# Substitutions in a nanobody against a head decoration protein

The target is a head decoration protein from Micrococcales, possibly a single domain of it.

Target sequence: MPGIVSKTLGSGDFRWLLHTHGIRDAVTTAMLDVSTFTKATHYPDGYFKSGLIVNIADPKAVKPFTGAAGEKLAFLMGDHETDGVEDRAAAFLFHGSIRTGFLPVSANLPAAAPAGFYFTAGV

Starting nanobody, numbered sequentially along the chain: QLQLVESGGGLVQAGGSMRLSCAASGFIDYYLMGWHRQAPGKQRELVAKIFNDIPKYDDSVKGRFTISRDNTKNTVYLQMNSLKVEDTAVYYCAAEDAGAGRKETYWGQGTQVTVSS

Computed backbone of the complex, before any changes:
């Protein structure tokens, strides 16, 4: 599975991803609802950062993860350019092993890993 | 690079139906697929898009057009019903790459649809 996985892993800081074994089956595509994100927090240099935590419960309108009931945690795979206006398709990790200390934004990250994830504090 | 080839266009009477196909040179599973159209003297506009089997339509075609895809054939379809003269345009298949970095979109060369009164 070269394609999207190979391109994605070449574009950003992936220290948050503990290992890549089985990753092809752990990545999906969905649409970022860019209007629900904040430039200063999520894309201060014009890129959404690799490891951004999101709510992927509605894959046509992916939003910032808040921890509210019914949300589905996922992690953005690689840095994604944005103009801050147009929605953008992107790749997201929906299960895997996460080094939470390397995430670009960790506000609202649950202390206990949701099903499908393993969290370690490793740096 | 993903290559896209449209087919199925032609001449049709108003009120008629037509089905467009877009054959891709590779797997489309990880692409946001869509159809756009460009009428003479106008800008290219979105008609329909589909990702994870969830469609979205421009209001001008909602209820008349249906986008679908068959990943086993790497093909996207646009079923167009109740065609109007205003639907006359070149129809382009598009694939948006969801990979990291700059946003990349691949386009077909287009297929002409002409609706006569």
């Amino acid at each position: 599975m070269p394609g999207i996985v190979s391109k994605t892993l070449g574009s950003g800081d992936f220290r948050w991803l503990l290992h890549t074994h089985g990753i092809r089956d752990a990545v999906t595509t969905a649409m970022l609802d860019v209007s629900t994100f904040t430039k200063a927090t999520h894309y201060p240099d014009g890129y959404f950062k690799s490891g951004l935590i999101v709510n992927i419960a509605d894959p046509k309108a992916v939003k910032p993860f808040t921890g509210a009931a019914g949300e589905k945690l996922a992690f953005l795979m690689g840095d994604h350019e944005t103009d801050g206006v147009e929605d953008r398709a992107a790749a997201f990790l929906f299960h895997g092993s996460i080094r939470t200390g390397f995430l670009p934004v960790s506000a609202n990250l649950p202390a206990a890993a949701p099903a499908g994830f393993y969290f370690t504090a490793g740096v | 690079q993903l290559q896209l080839v449209e087919s199925g266009g032609g001449l049709v009477q108003a009120g008629g139906s037509m089905r467009l196909s877009c054959a891709a040179s590779g797997f489309i599973d990880y692409y946001l697929m869509g159809w756009h159209r460009q009428a003479p003297g106008k800008q290219r506009e979105l008609v329909a898009k589909i990702f994870n089997d969830i469609p979205k339509y421009d209001d001008s075609v909602k209820g008349r057009f249906t986008i679908s895809r068959d990943n086993t054939k790497n093909t996207v379809y646009l079923q167009m019903n109740s065609l109007k003269v205003e639907d006359t345009a070149v129809y382009y298949c598009a694939a948006e790459d969801a990979g990291a970095g700059r946003k990349e979109t691949y386009w077909g060369q287009g297929t002409q649809v002409t609706v006569s009164s």

All structures and binding effects here are computed, and none has been tested experimentally.

## Ala98Leu

Q: The starting nanobody has no reliable pose, so the contacts of its CDR3 residue Ala98 are unknown. Does Ala98Leu cost us any predicted binding?

A: Yes, some is lost. The pose stays uncertain, leaving no contacts to explain why. The starting design remains the parent sequence, which is replaced only when a variant improves on it.

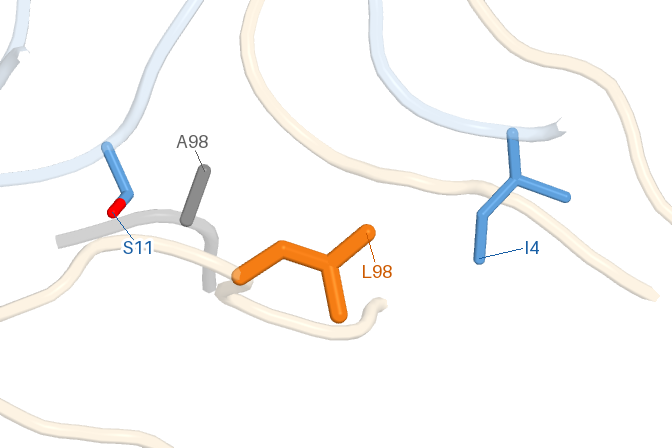
Ala98Leu near target Ile4 and Ser11, with the old binder overlaid on the new pose (old side chain gray, new orange, target blue). Dashes in these pictures mark polar contacts in a single prediction; the text follows the consensus of the predictions, so the two can differ.

## Gly101Arg

Q: Gly101, also in CDR3, likewise has no known partners. Does modeled binding survive Gly101Arg intact?

A: Yes, and it improves, making this the parent sequence. A credible pose appears, with Arg101 forming salt bridges to target Asp79 and Glu81 and resting against target Tyr47. Its backbone hydrogen-bonds to target Glu81 and Arg88. Pairing a positive charge with this acidic patch probably anchors the loop.

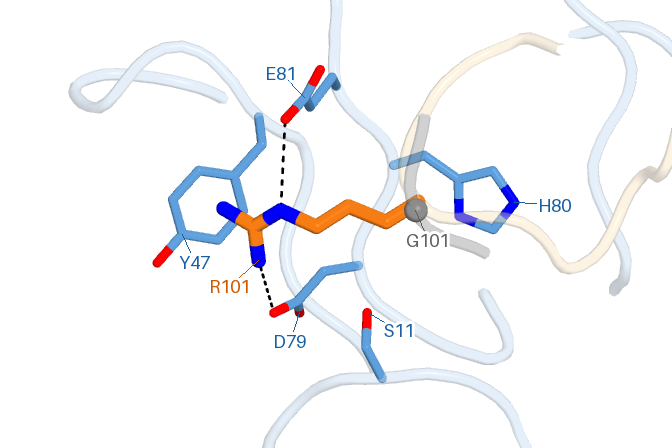
Gly101Arg beside target Tyr47, Asp79 and Glu81.

## Phe27Glu/Lys103Pro

Q: CDR1's Phe27 lies against target Arg24, while CDR3's Lys103 contacts target Glu86, Asp87 and Arg88. Does Phe27Glu/Lys103Pro enhance predicted affinity?

A: Yes, and both substitutions carry forward. Glu27 forms a salt bridge with target Arg24, Pro103 retains only target Arg88, and binder Asp97 gains a bridge to target Lys7. The new charge pairs may help, though this variant cannot separate the substitutions.

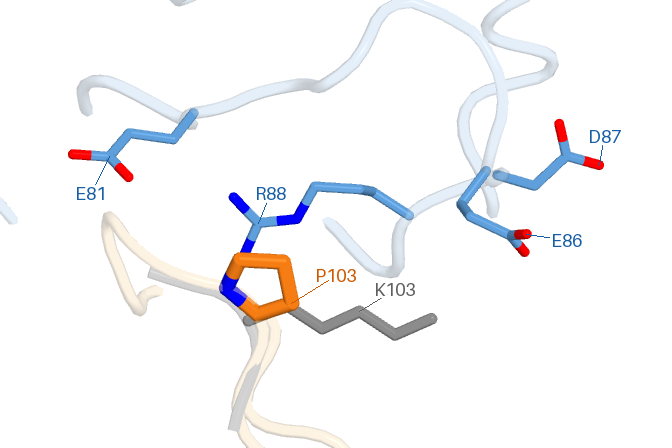
Lys103Pro beside target Glu86, Asp87 and Arg88.

## Ala100Arg

Q: In CDR3, the Ala100 backbone hydrogen-bonds to target Arg88. With Ala100Arg, is binding tightened or loosened?

A: Greatly loosened, by the prediction, and no dependable pose remains. A bulky cation so near target Arg88 may bring repulsion or crowding.

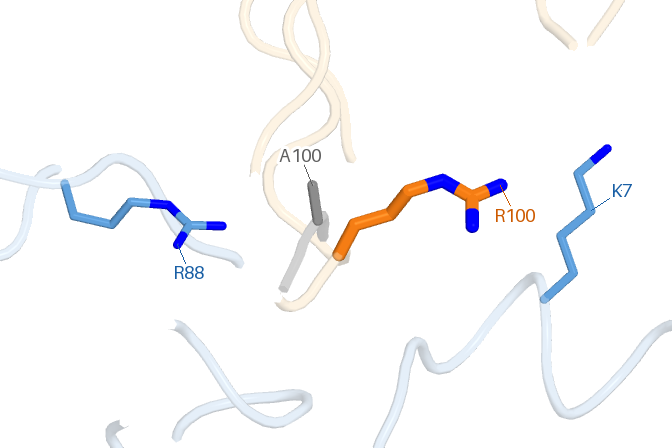
Ala100Arg with target Lys7 and Arg88.

## Tyr30Glu/Arg101Tyr

Q: CDR1's Tyr30 touches target Val27 and hydrogen-bonds to the target Arg24 backbone; binder Arg101 holds the acidic patch. Should I prioritize Tyr30Glu/Arg101Tyr when choosing binders to make?

A: No, predicted binding falls sharply, and the pose becomes uncertain. Losing the arginine's salt bridges is a plausible cause, but either substitution could contribute.

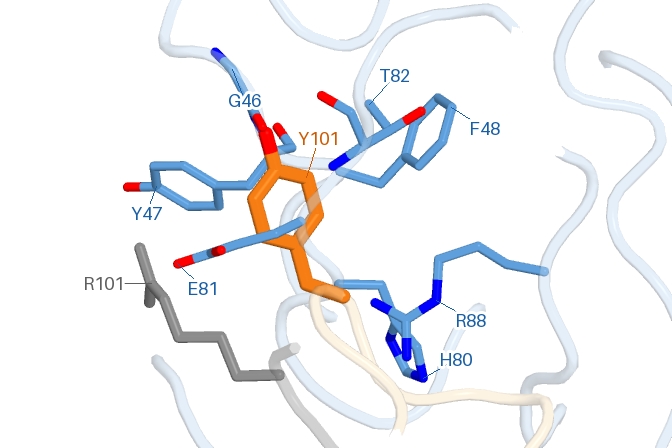
Arg101Tyr overlaid on the earlier pose, near target Tyr47 and Glu81.

## Gly99Arg

Q: CDR3's Gly99 only grazes target Gly10 and His80. Does Gly99Arg cost us anything?

A: No, modeled binding holds about level, and the parent sequence stays. Arg99 brushes target residues including Leu9 and Ala91 without settling on them, while binder Asp97 loses its bridge to target Lys7.

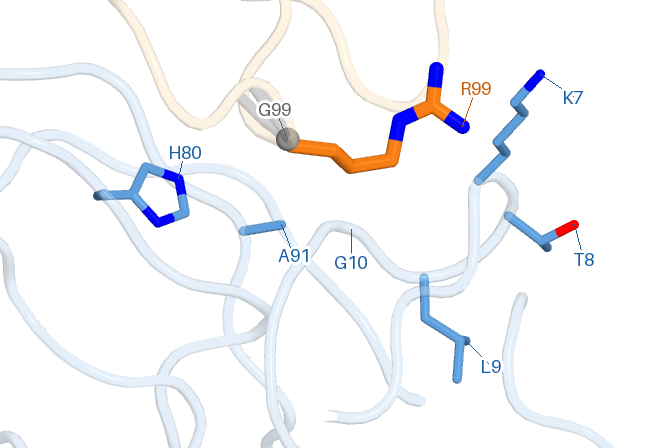
Gly99Arg among target Lys7, Leu9, His80 and Ala91.

## Glu27Gln/Arg101His

Q: Binder Glu27 pairs with target Arg24, and binder Arg101 with target Asp79 and Glu81. Does predicted binding survive Glu27Gln/Arg101His intact?

A: No, it weakens severely, leaving no trustworthy pose. Glutamine is neutral and histidine mostly so, which probably removes salt bridges at both sites.

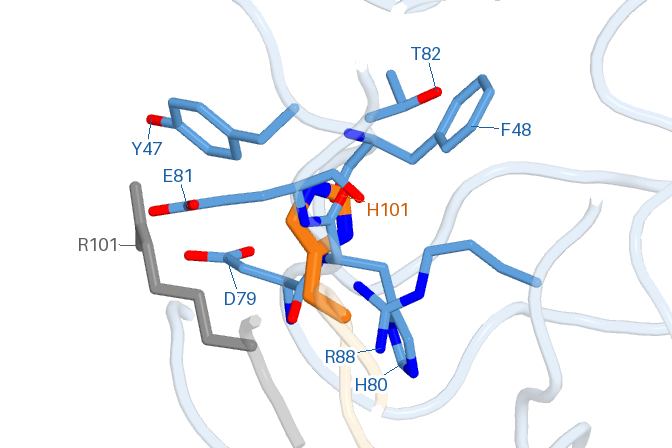
Arg101His overlaid on the earlier pose, near target Asp79 and Glu81.

## Tyr30Phe

Q: Binder Tyr30 meets target Val27 and the target Arg24 backbone. Does Tyr30Phe show enhanced affinity over the parent sequence?

A: No, computed affinity is comparable, so tyrosine stays. Phe30 loses the hydrogen bond but contacts target Thr8 and Val27, suggesting that the hydroxyl is dispensable.

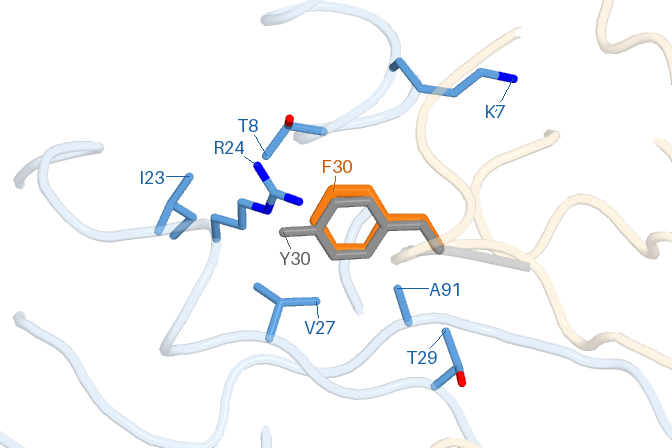
Tyr30Phe beside target Thr8, Arg24 and Val27.

## Gly99Leu

Q: Binder Gly99 has no side chain and only skims target Gly10 and His80. Does Gly99Leu tighten or loosen binding?

A: It tightens in the model, and leucine joins the parent sequence. Leu99 nestles against target Leu9 and Ala91. This hydrophobic contact apparently outweighs losing binder Asp97's bridge to target Lys7 and binder Ala98's contact with target Ala89.

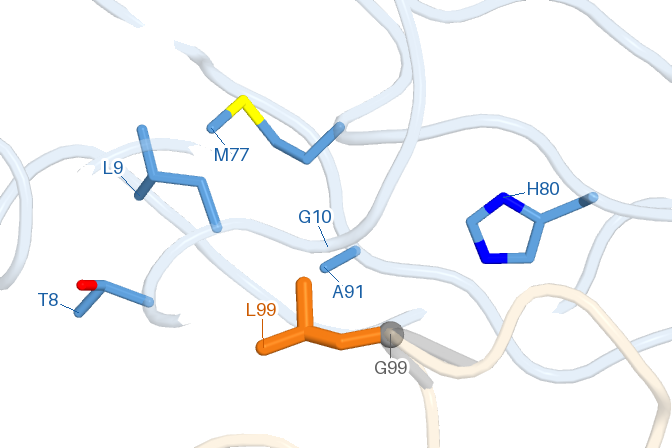
Gly99Leu beside target Leu9, Met77 and Ala91.

## Ala98Val

Q: Binder Ala98 fits against target Thr29, Ala90 and Ala91, and its backbone hydrogen-bonds to target His80 and Ala91. Should I prioritize Ala98Val?

A: No, expected binding falls. Val98 adds contact with target Ala89 but loses the backbone bond to target Ala91. Since leucine also fared worse, larger side chains may hinder the backbone's close approach.

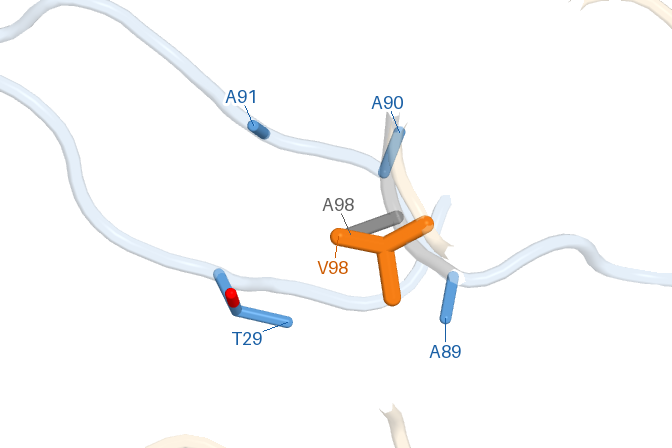
Ala98Val against target Thr29, Ala89, Ala90 and Ala91.

## Arg101Asn

Q: Binder Arg101 engages target Tyr47, Asp79 and Glu81. Does Arg101Asn cost us anything?

A: Yes, predicted binding drops. Asn101 keeps the backbone hydrogen bonds but loses the salt bridges and the contact with target Tyr47, suggesting that arginine's charge and reach matter.

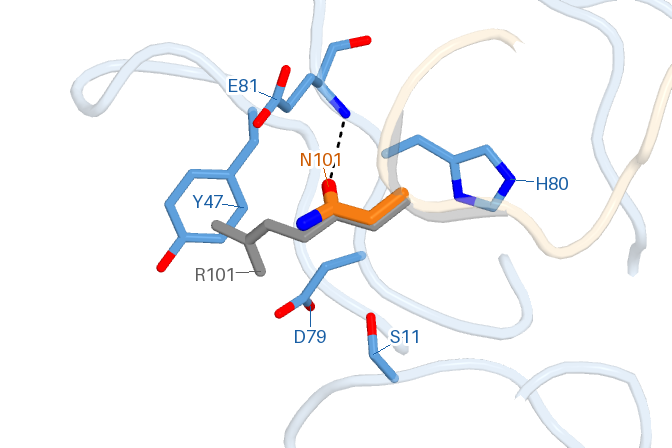
Arg101Asn near target Tyr47, Asp79 and Glu81.

## Phe51Asp

Q: CDR2's Phe51 rests on target Ala30, Met31 and Lys60. Does modeled binding survive Phe51Asp intact?

A: No, it weakens drastically, and the nanobody cannot be placed reliably. A short, charged side chain probably cannot replace the ring on this largely nonpolar surface, even with a lysine nearby.

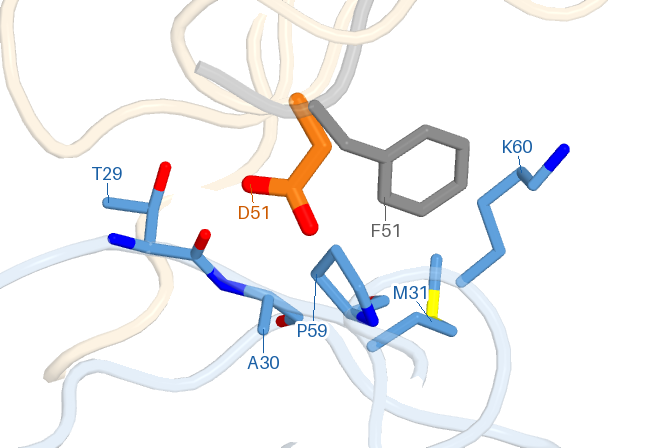
Phe51Asp overlaid on the earlier pose, near target Ala30, Met31 and Lys60.

## Leu32Phe

Q: CDR1's Leu32 contacts target Ala89. Does Leu32Phe enhance predicted affinity?

A: Yes, and this becomes the parent sequence. Phe32 spans target Thr29, Ala30, Met31 and Ala89, so the broader ring seems to fill the space better. Binder Asn52 gains a backbone hydrogen bond to target Thr29, though binder Ala98 loses its packing against target Ala91.

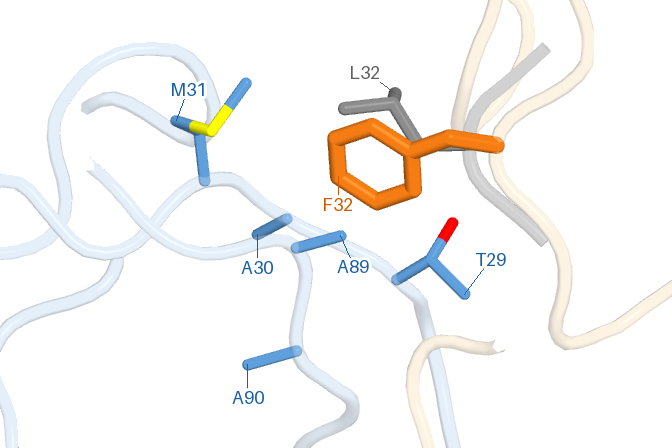
Leu32Phe against target Thr29, Ala30, Met31 and Ala89.

## Pro103Lys

Q: Binder Pro103 leans on target Arg88. With Pro103Lys, is modeled binding tightened or loosened?

A: Seemingly neither, so proline stays. Lys103 restores a salt bridge with target Glu86 to no clear benefit. This hints that Glu27 drove the earlier gain from Phe27Glu/Lys103Pro, although the background has since changed.

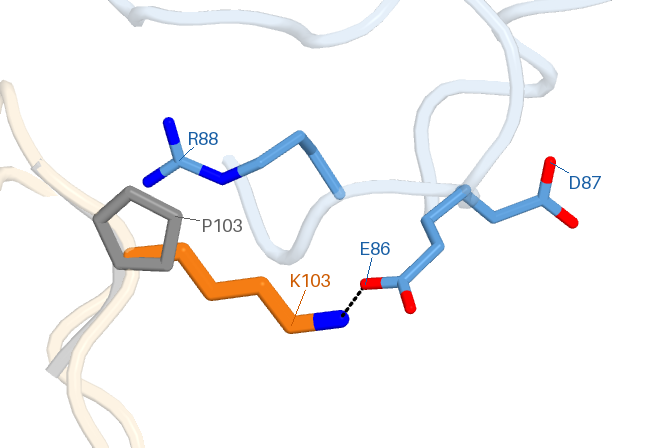
Pro103Lys beside target Glu86 and Arg88.

## Phe51Leu/Pro103Lys

Q: Binder Phe51 now touches target Ala30 and Lys60, and binder Pro103 touches target Arg88. Should I prioritize Phe51Leu/Pro103Lys?

A: There is no particular reason to, as predicted binding is about unchanged. Leu51 meets target Thr29, Ala30 and Met31, and Lys103 pairs with target Glu86. Binder Phe32 and Asn52 lose some contacts, perhaps offsetting those gains.

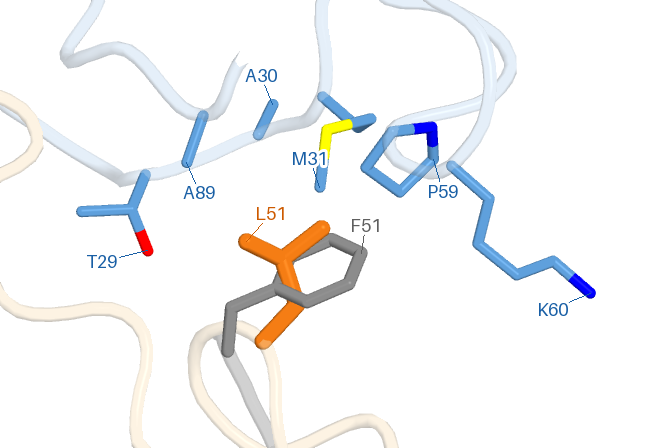
Phe51Leu near target Thr29, Ala30 and Met31.

## Tyr30Trp/Leu99Tyr

Q: Binder Tyr30 contacts target Arg24 and Val27, while binder Leu99 sits against target Leu9 and Ala91. Does Tyr30Trp/Leu99Tyr cost us anything?

A: Yes, computed binding declines. Trp30 keeps both neighbors without the hydrogen bond, and Tyr99 adds target Met77. The larger rings may fit less comfortably, but neither can be blamed alone.

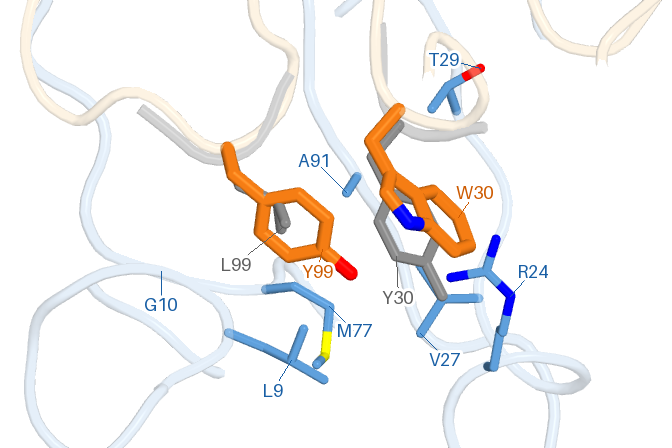
Tyr30Trp/Leu99Tyr with target Leu9, Arg24, Val27 and Met77.

## Phe51Leu

Q: Binder Phe51 lies against target Ala30 and Lys60. Does predicted binding stay intact with Phe51Leu alone?

A: No, it weakens. Leu51 keeps both partners, but binder Ile54 loses contact with target Pro59. The ring may help seat CDR2, though the contacts do not settle why leucine is tolerated alongside Lys103.

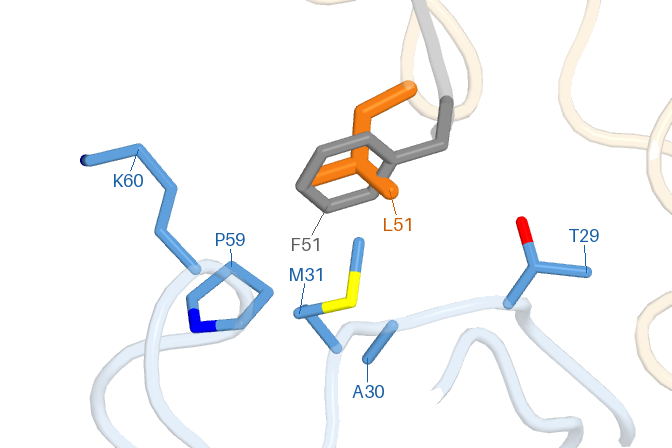
Phe51Leu beside target Ala30, Pro59 and Lys60.

## Phe32Glu

Q: Binder Phe32 covers target Thr29, Ala30, Met31 and Ala89. Does Phe32Glu enhance affinity?

A: No, modeled affinity is diminished. Glu32 scarcely reaches target Met31 and Ala89, and binder Asn52 loses its hydrogen bonds to target Thr28 and Thr29. A carboxylate, which prefers water, probably suits this nonpolar patch poorly.

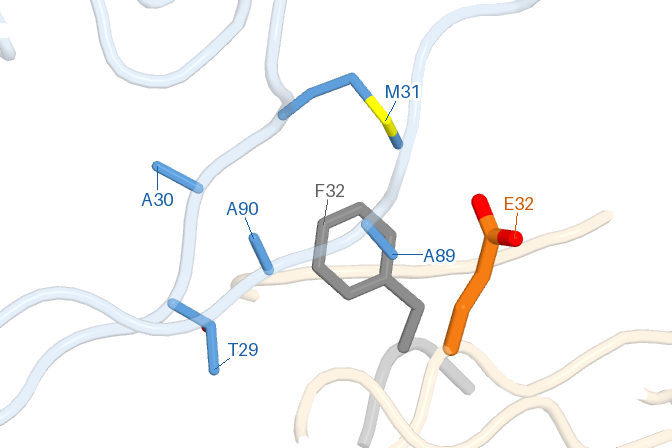
Phe32Glu near target Thr29, Met31 and Ala89.

## Arg102Asp

Q: CDR3's Arg102 forms a salt bridge with target Glu81. With Arg102Asp, is binding tightened or loosened?

A: Much loosened, according to the model, with no convincing pose left. Reversing the charge likely turns attraction into repulsion.

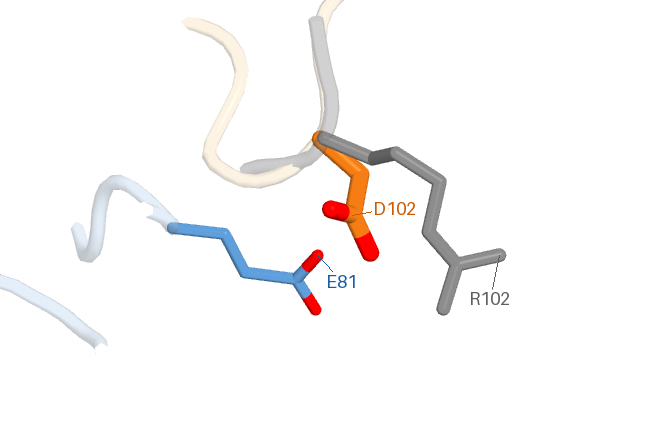
Arg102Asp overlaid on the earlier pose, beside target Glu81.

## What this target wants from a binder

The best design carries Phe27Glu/Leu32Phe/Gly99Leu/Gly101Arg/Lys103Pro. It has a confidently modeled interface and is predicted to bind far better than the start.

Final sequence: QLQLVESGGGLVQAGGSMRLSCAASGEIDYYFMGWHRQAPGKQRELVAKIFNDIPKYDDSVKGRFTISRDNTKNTVYLQMNSLKVEDTAVYYCAAEDALARRPETYWGQGTQVTVSS

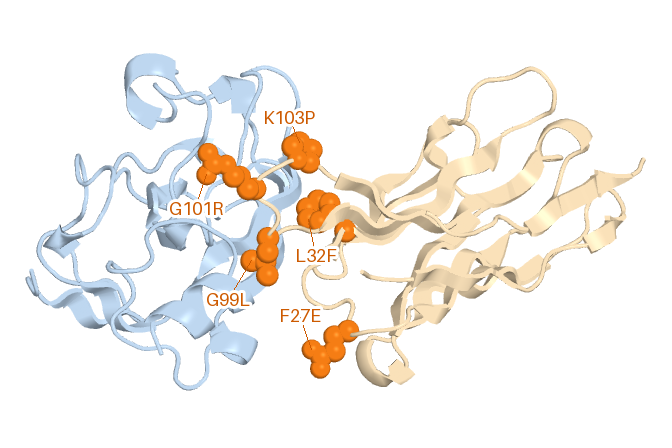
The final complex, with the target pale blue, the binder pale orange and side chains that differ from the start as orange spheres.

The predictions favor matched charges: binder Arg101 and Arg102 at the acidic patch of target Asp79 and Glu81, and probably binder Glu27 opposite target Arg24. They also favor hydrophobic packing, with binder Phe32 and Phe51 around target Ala30, and binder Leu99 against target Leu9 and Ala91.

Binder positions 98 and 100 hydrogen-bond through their backbones and do best as alanine among the residues tried. Position 30 accepts tyrosine or phenylalanine, and position 103 proline or lysine. The predictions argue against acidic residues at binder positions 32, 51 and 102, extra bulk at 98, arginine at 100, and giving up arginine at 101.